Editing a nanobody against a KTSC domain-containing protein

The surface this nanobody covers on its target, a KTSC domain-containing protein, is a mostly helical patch with a few loop residues alongside. It offers two kinds of chemistry: a nonpolar area built from leucine, alanine and phenylalanine, and a pair of positively charged lysines. The structures and outcomes described here are all computed, so every statement about binding is a prediction and not a measurement.

The target sequence is: MNDENTRAPEGQTPARPDIALFPVESNQVKAIGYDSATETLAMQFKHGAGAIYHYPGVTKELHEALMAAESIGKFFGKHIKPLPFTKYAPEPVAETAQQAEEAA

The starting nanobody is: EVQLVESGGGLVQAGGSLRLSCAASGFTISSYSSDWYRQAPGKQRVVVASILKNGFKIYSNSVKGRFTISRDNAKNTVYLQMNSLKPEDTAVYYCAADRESYSSDDPDYWGQGTQVTVSS

Folding the sequences together gives this model.
């Protein structure tokens, strides 16, 4: 139906839904966000390239249990990590700074 | 002395049911999160069901809707009711207790395991 449009076929990563991320206290996890309307947990980790992970199918109650856990990293590894997820590339901070500088 | 002792495993035909028990001694089970793990031949041990200290229950996608975890505080025992069993459920099942502290990635205590074999 839309073969002529340049929207990529299977395998292309779609645009990341906007779920606000908030810092957390953890050796492994940098930030967590949650969208109750889509029941989607967003996570970013302290190591690696800063990829953002979305876990659909995380109920409000499971999110609350994660945020109340004594160790967020341990809870994640046991209960969230095995769930289906989509991995998104990190936001290009250096690209934004270069674009502003070049425009000047 | 802390012990977790699993029982209730065995051979069952596909579509059947089994109830596993995990009796705790030397500590109060409700002060811990309790888990059921399973390890299929040649595979890593994975959690399939958990009951948190506050009673919240968490299931893996592979068992959700078929397995039910429960806890009887008076008997200091955790149960796993396994319904609609499939050959893929064949594994050694381990009970574990976990304070979920930052200082350890693994559960604090493990049982010895009980074999569940589901034949077609």

Numbering runs sequentially along each chain and follows no antibody scheme. Each trial makes one edit to the best design so far, called the reference, and is compared with it.

Trial 1 is Ser104Glu in the binder's CDR3, where the serine makes a backbone hydrogen bond with target Lys74. The variant comes out far behind in the prediction, and no reliable binding pose emerges. An acid beside a lysine looks attractive on paper, but this part of the loop may need a small residue to lie close to the target.

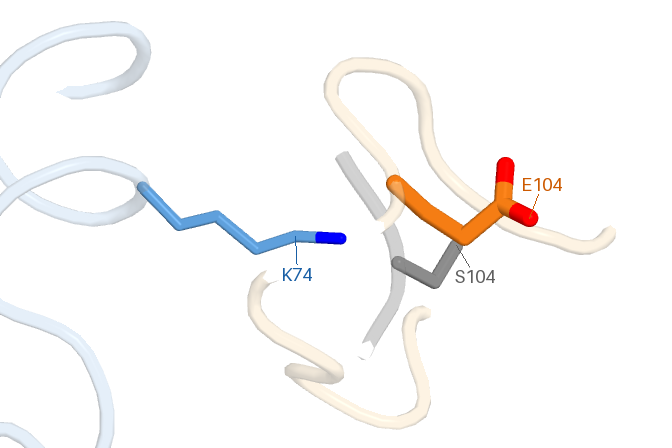
Ser104Glu beside target Lys74, with the old side chain in gray, the new one in orange and the target in blue. Only one of the repeated predictions is pictured each time, with dashes for its possible hydrogen bonds; only those that persist from model to model count as bonds in the text.

Trial 2 makes the edit Ser33Ala in CDR1, at a serine with no consistent target contact. It comes out ahead in the prediction and becomes the reference. The alanine has no consistent contact either, so the contacts do not explain the gain. An effect on the binder's own local packing is one possibility.

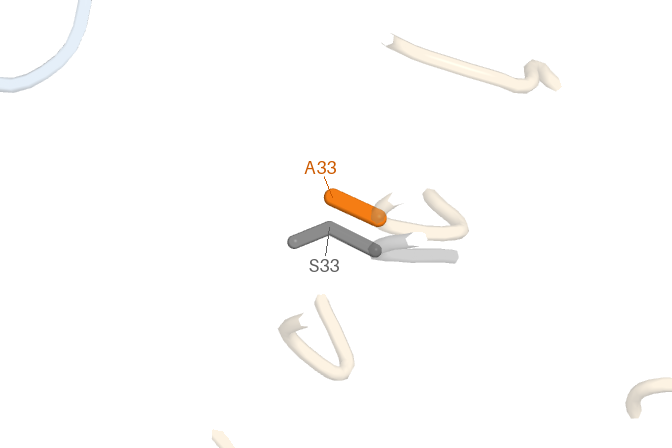
Ser33Ala, with no target residue near enough to be drawn.

In trial 3 the edit is Asp35Ile. This CDR1 aspartate lies against target Lys78 and forms a salt bridge with it. The prediction puts the variant far behind and cannot place it on the target with confidence. Isoleucine might cover the lysine's hydrocarbon stem, but it offers nothing to the charged tip, which is the likely problem.

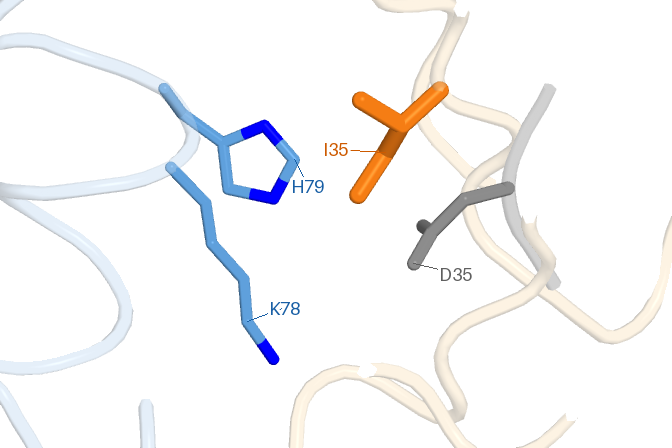
Asp35Ile with target Lys78 and His79.

Trial 4, Ile58His, changes a CDR2 residue that nestles against target Leu62, Phe75 and His79. This design lands far behind in the prediction. Its pose is too uncertain to read contacts from, but a flat, polar ring is plausibly a poor substitute for a branched hydrocarbon on this largely nonpolar surface.

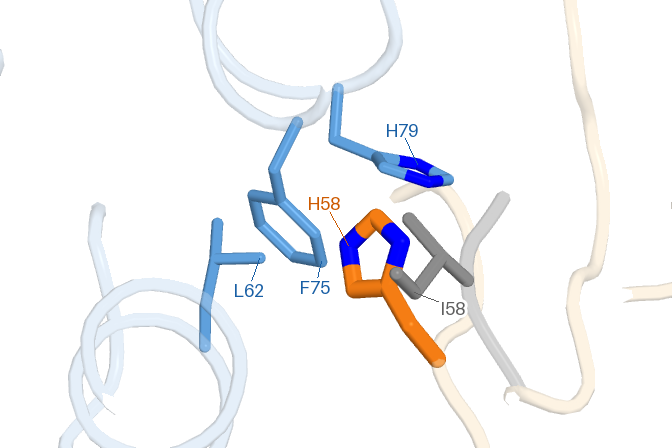
Ile58His among target Leu62, Phe75 and His79.

Trial 5 is Ser50Asn, also in CDR2, where the serine only grazes target Lys78 and His79. The variant comes out far behind, with no dependable model of the complex. A light contact does not guarantee spare room, and the larger amide may crowd the place where target Lys78 meets the binder's acids.

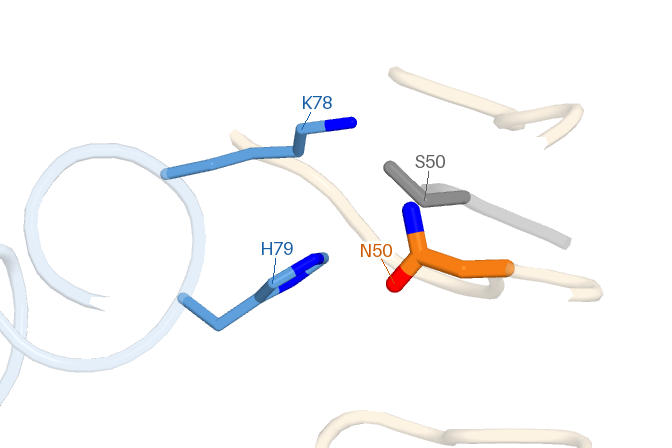
Ser50Asn next to target Lys78 and His79.

Trial 6 applies Ile58Tyr to the binder isoleucine that rests on target Leu62, Phe75 and His79. In the prediction it falls far behind the reference and finds no convincing pose. Histidine and tyrosine both bring a rigid ring with a polar group, so together they suggest that the site prefers a compact aliphatic side chain.

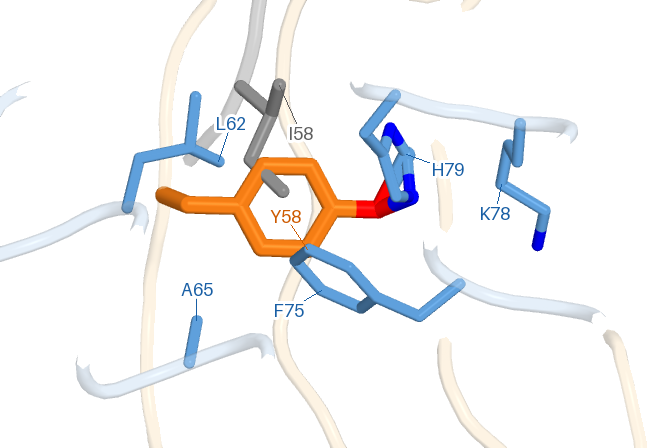
Ile58Tyr with target Leu62, Ala65, Phe75, Lys78 and His79.

With Asp35Thr, trial 7 replaces the CDR1 salt-bridge partner of target Lys78 with a small polar residue. The result is far behind in the prediction, and the binding geometry is unresolved. Threonine is close to aspartate in size and can form hydrogen bonds, which points to the negative charge as the missing ingredient.

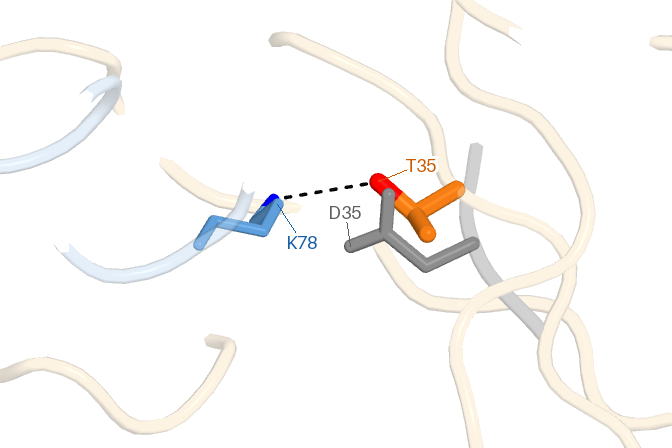
Asp35Thr beside target Lys78.

Trial 8 is Ser104Trp, at the CDR3 serine that shares a backbone hydrogen bond with target Lys74. It comes out far behind in the prediction, without a trustworthy pose. Tryptophan offers plenty of surface to bury, but the loop probably cannot accommodate it while staying close to the lysine.

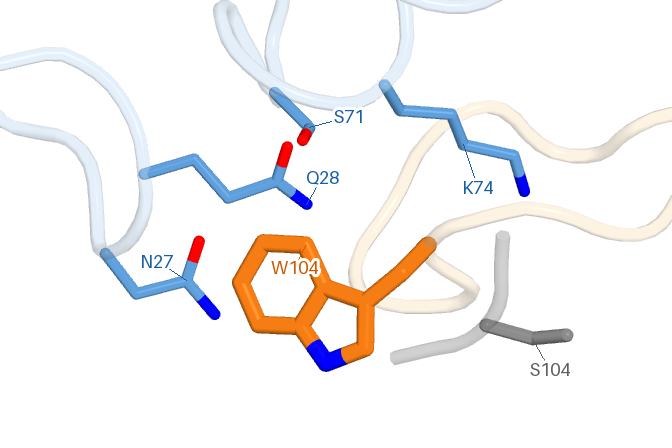
Ser104Trp laid onto the reference pose, with target Asn27, Gln28, Ser71 and Lys74.

Trial 9, Ser104Met, puts a flexible nonpolar chain in place of that same hydrogen-bonded serine. The prediction places it far behind. Here there is a pose to inspect, and in it the methionine only brushes target Lys74, with the backbone hydrogen bond gone. Acidic, aromatic and flexible replacements all fare badly, so their greater size is the simplest shared explanation.

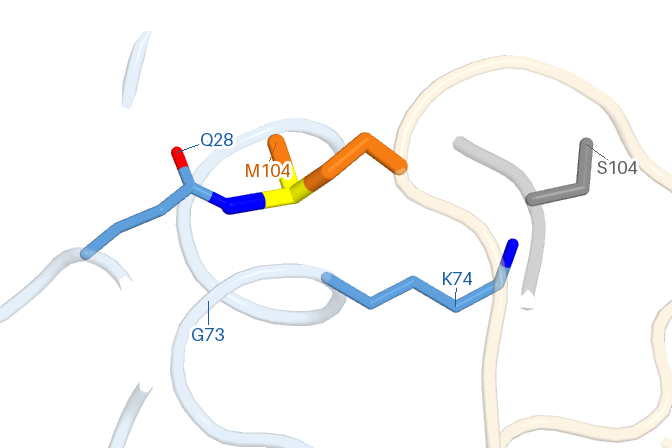
Ser104Met with the earlier binder laid onto the new pose, showing target Gln28, Gly73 and Lys74.

In trial 10, Asp98Glu lengthens a CDR3 acid that forms salt bridges with both target Lys74 and Lys78. The variant ends up far behind in the prediction, and its placement on the target is uncertain. Since the charge is unchanged, geometry is the likely cause: one extra methylene may move the carboxylate away from the spot where it can serve both lysines.

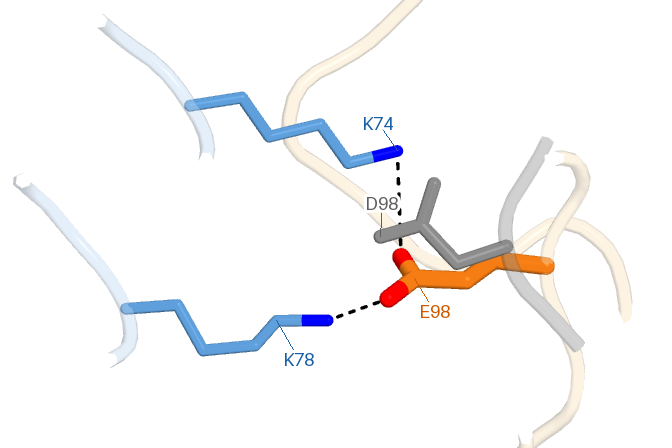
Asp98Glu with target Lys74 and Lys78.

Trial 11 is Phe56Ile in CDR2. In the reference, the phenylalanine lies across target Glu61, Leu62 and Ala65. The edit comes out behind in the prediction. Isoleucine keeps the contact with Ala65 but loses the other two, suggesting that a nonpolar residue here also needs the reach and breadth to span the helix face.

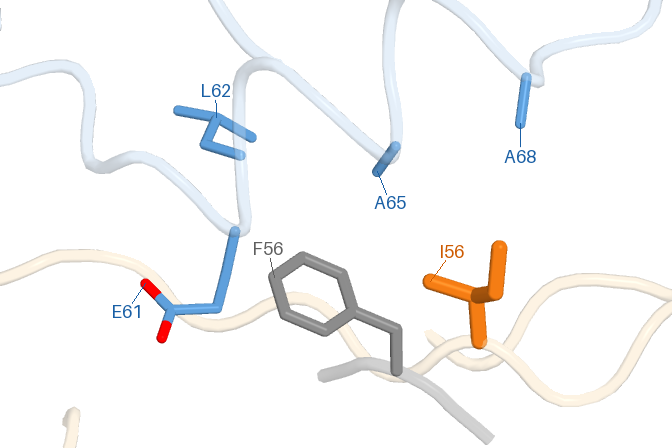
Phe56Ile with target Glu61, Leu62, Ala65 and Ala68.

Trial 12 makes the edit Asn54Thr, at a CDR2 position with no lasting contact with the target. The prediction puts it ahead, so the reference now carries Ser33Ala/Asn54Thr. The threonine also makes no steady contact, leaving the gain unexplained by the interface. Its branched side chain might influence the shape of the loop, though that is a guess.

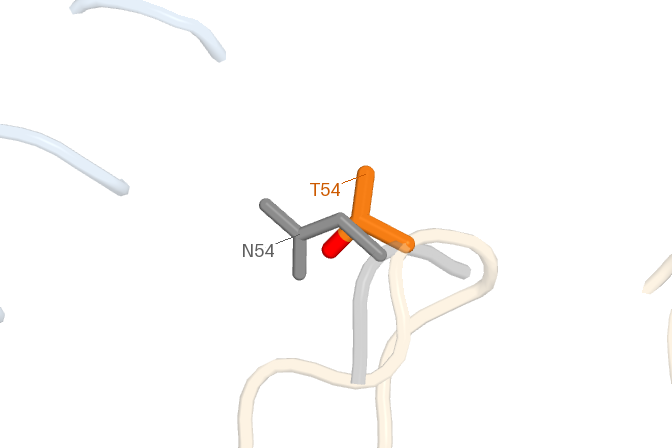
Asn54Thr, with no target residue within drawing distance.

Trial 13 brings Phe56Ile into this updated reference, where the ring still covers target Glu61, Leu62 and Ala65. This time it comes out far behind in the prediction. The isoleucine only skims Ala65, binder Ile58 loses its contact with target Leu62, and binder Ser101 loses a backbone hydrogen bond with target Lys74, although binder Asp98 gains packing against that lysine. The ring may therefore help seat the binder beyond its own contacts.

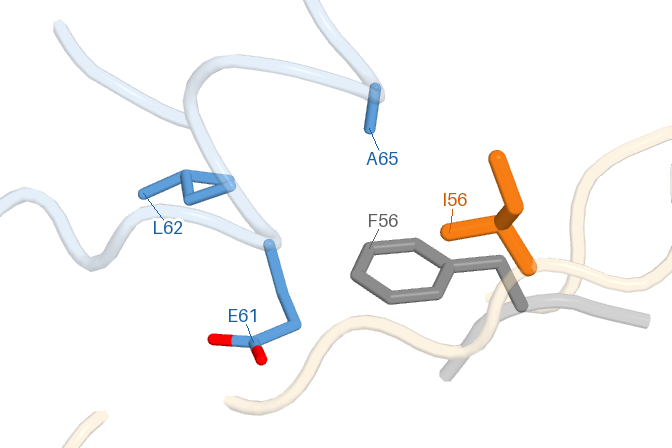
Phe56Ile in the updated reference, with target Glu61, Leu62 and Ala65.

Trial 14, Asp35Trp, places a large aromatic residue where the binder's aspartate pairs with target Lys78. The design trails far behind in the prediction and yields no credible pose. Bulk may add to the trouble, but what tryptophan shares with isoleucine and threonine is the lack of a carboxylate to meet the lysine.

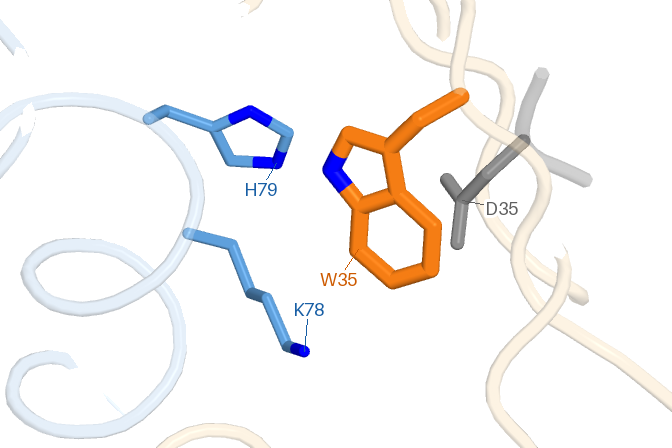
Asp35Trp near target Lys78 and His79.

Trial 15 is Phe56Asn, exchanging the binder ring that lies on target Glu61, Leu62 and Ala65 for a small amide. It comes out far behind in the prediction. The asparagine makes only a glancing contact with Ala65, and a backbone hydrogen bond appears between binder Asp106 and target Lys74. As with isoleucine, the likely cost is lost coverage of the helix.

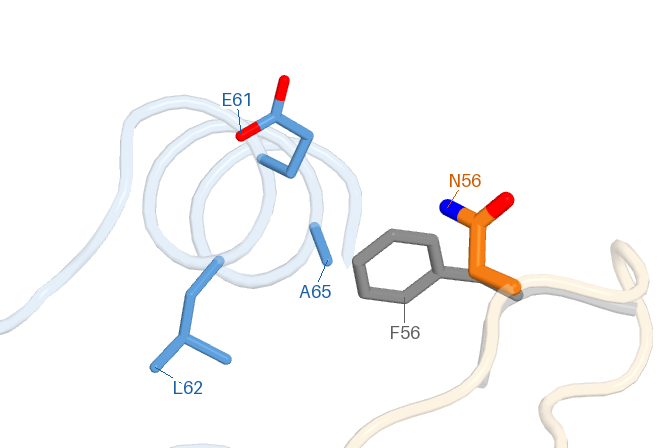
Phe56Asn with target Glu61, Leu62 and Ala65.

In trial 16 the edit is Tyr102Ser, at a CDR3 tyrosine that only lightly touches target Ser71 in the reference. The variant comes out ahead in the prediction, and the edit is carried forward. The serine grazes target Ser71 and Lys74, while binder Asp106 gains a backbone hydrogen bond with Lys74 and binder Ser101 loses one. Removing a bulky, little-used ring may let the loop settle better around the lysine. The Asp106 bond is no guarantee of a gain, since it also appears with Phe56Asn.

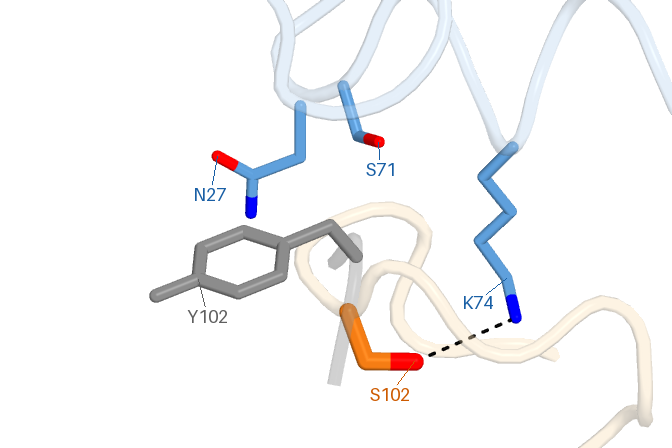
Tyr102Ser with target Asn27, Ser71 and Lys74.

Trial 17 is Asp98Leu. In the reference, this binder aspartate rests against target Lys74 and forms salt bridges with both Lys74 and Lys78. The prediction leaves the variant far behind, with no well-defined pose. Leucine has roughly the shape of aspartate without the charge, while glutamate has the charge with a longer reach, so the position appears to need both the charge and the short length.

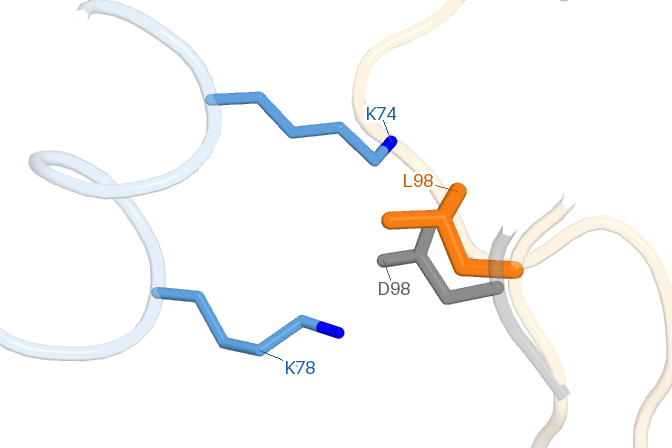
Asp98Leu laid onto the reference pose, with target Lys74 and Lys78.

The best design overall is Ser33Ala/Asn54Thr/Tyr102Ser. It comes out far ahead of the starting nanobody in the prediction, with moderate confidence in the modelled interface. That model also shows a salt bridge between binder Lys53 and target Glu70, which cannot be credited to any one edit.

Its sequence is: EVQLVESGGGLVQAGGSLRLSCAASGFTISSYASDWYRQAPGKQRVVVASILKTGFKIYSNSVKGRFTISRDNAKNTVYLQMNSLKPEDTAVYYCAADRESSSSDDPDYWGQGTQVTVSS

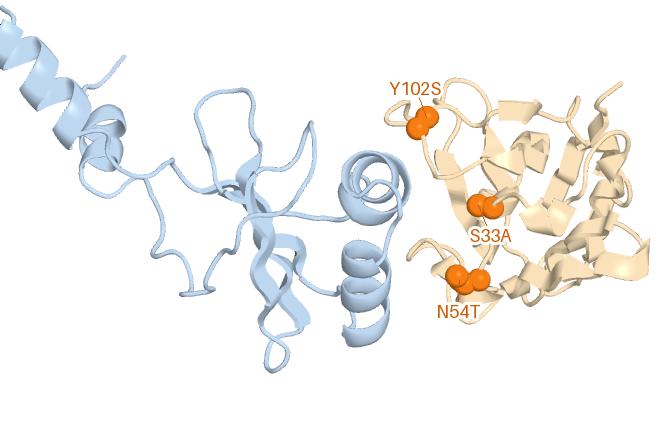
The whole final complex, with the target in pale blue, the binder in pale orange and the side chains that differ from the start as orange spheres.

For this target, the predictions favor a binder that meets the two lysines with short acids. Binder Asp35 pairs with target Lys78, which also lies against the binder's framework Val47, and binder Asp98 engages both Lys74 and Lys78. On the nonpolar area they favor a broad aromatic ring at binder position 56, across target Glu61, Leu62 and Ala65, and a branched aliphatic residue at position 58, against target Leu62, Phe75 and His79. Small residues are preferred at binder positions 50, 102 and 104, with Ser104 and Asp106 making backbone hydrogen bonds to target Lys74.

The predictions disfavor removing either key acid, lengthening the one at binder position 98, shrinking the side chain at 56, putting polar rings at 58, or adding bulk at 50 or 104. All the predicted gains come from positions with little or no direct contact, so the favored approach is to keep the central charge pairs and nonpolar contacts and make changes around them.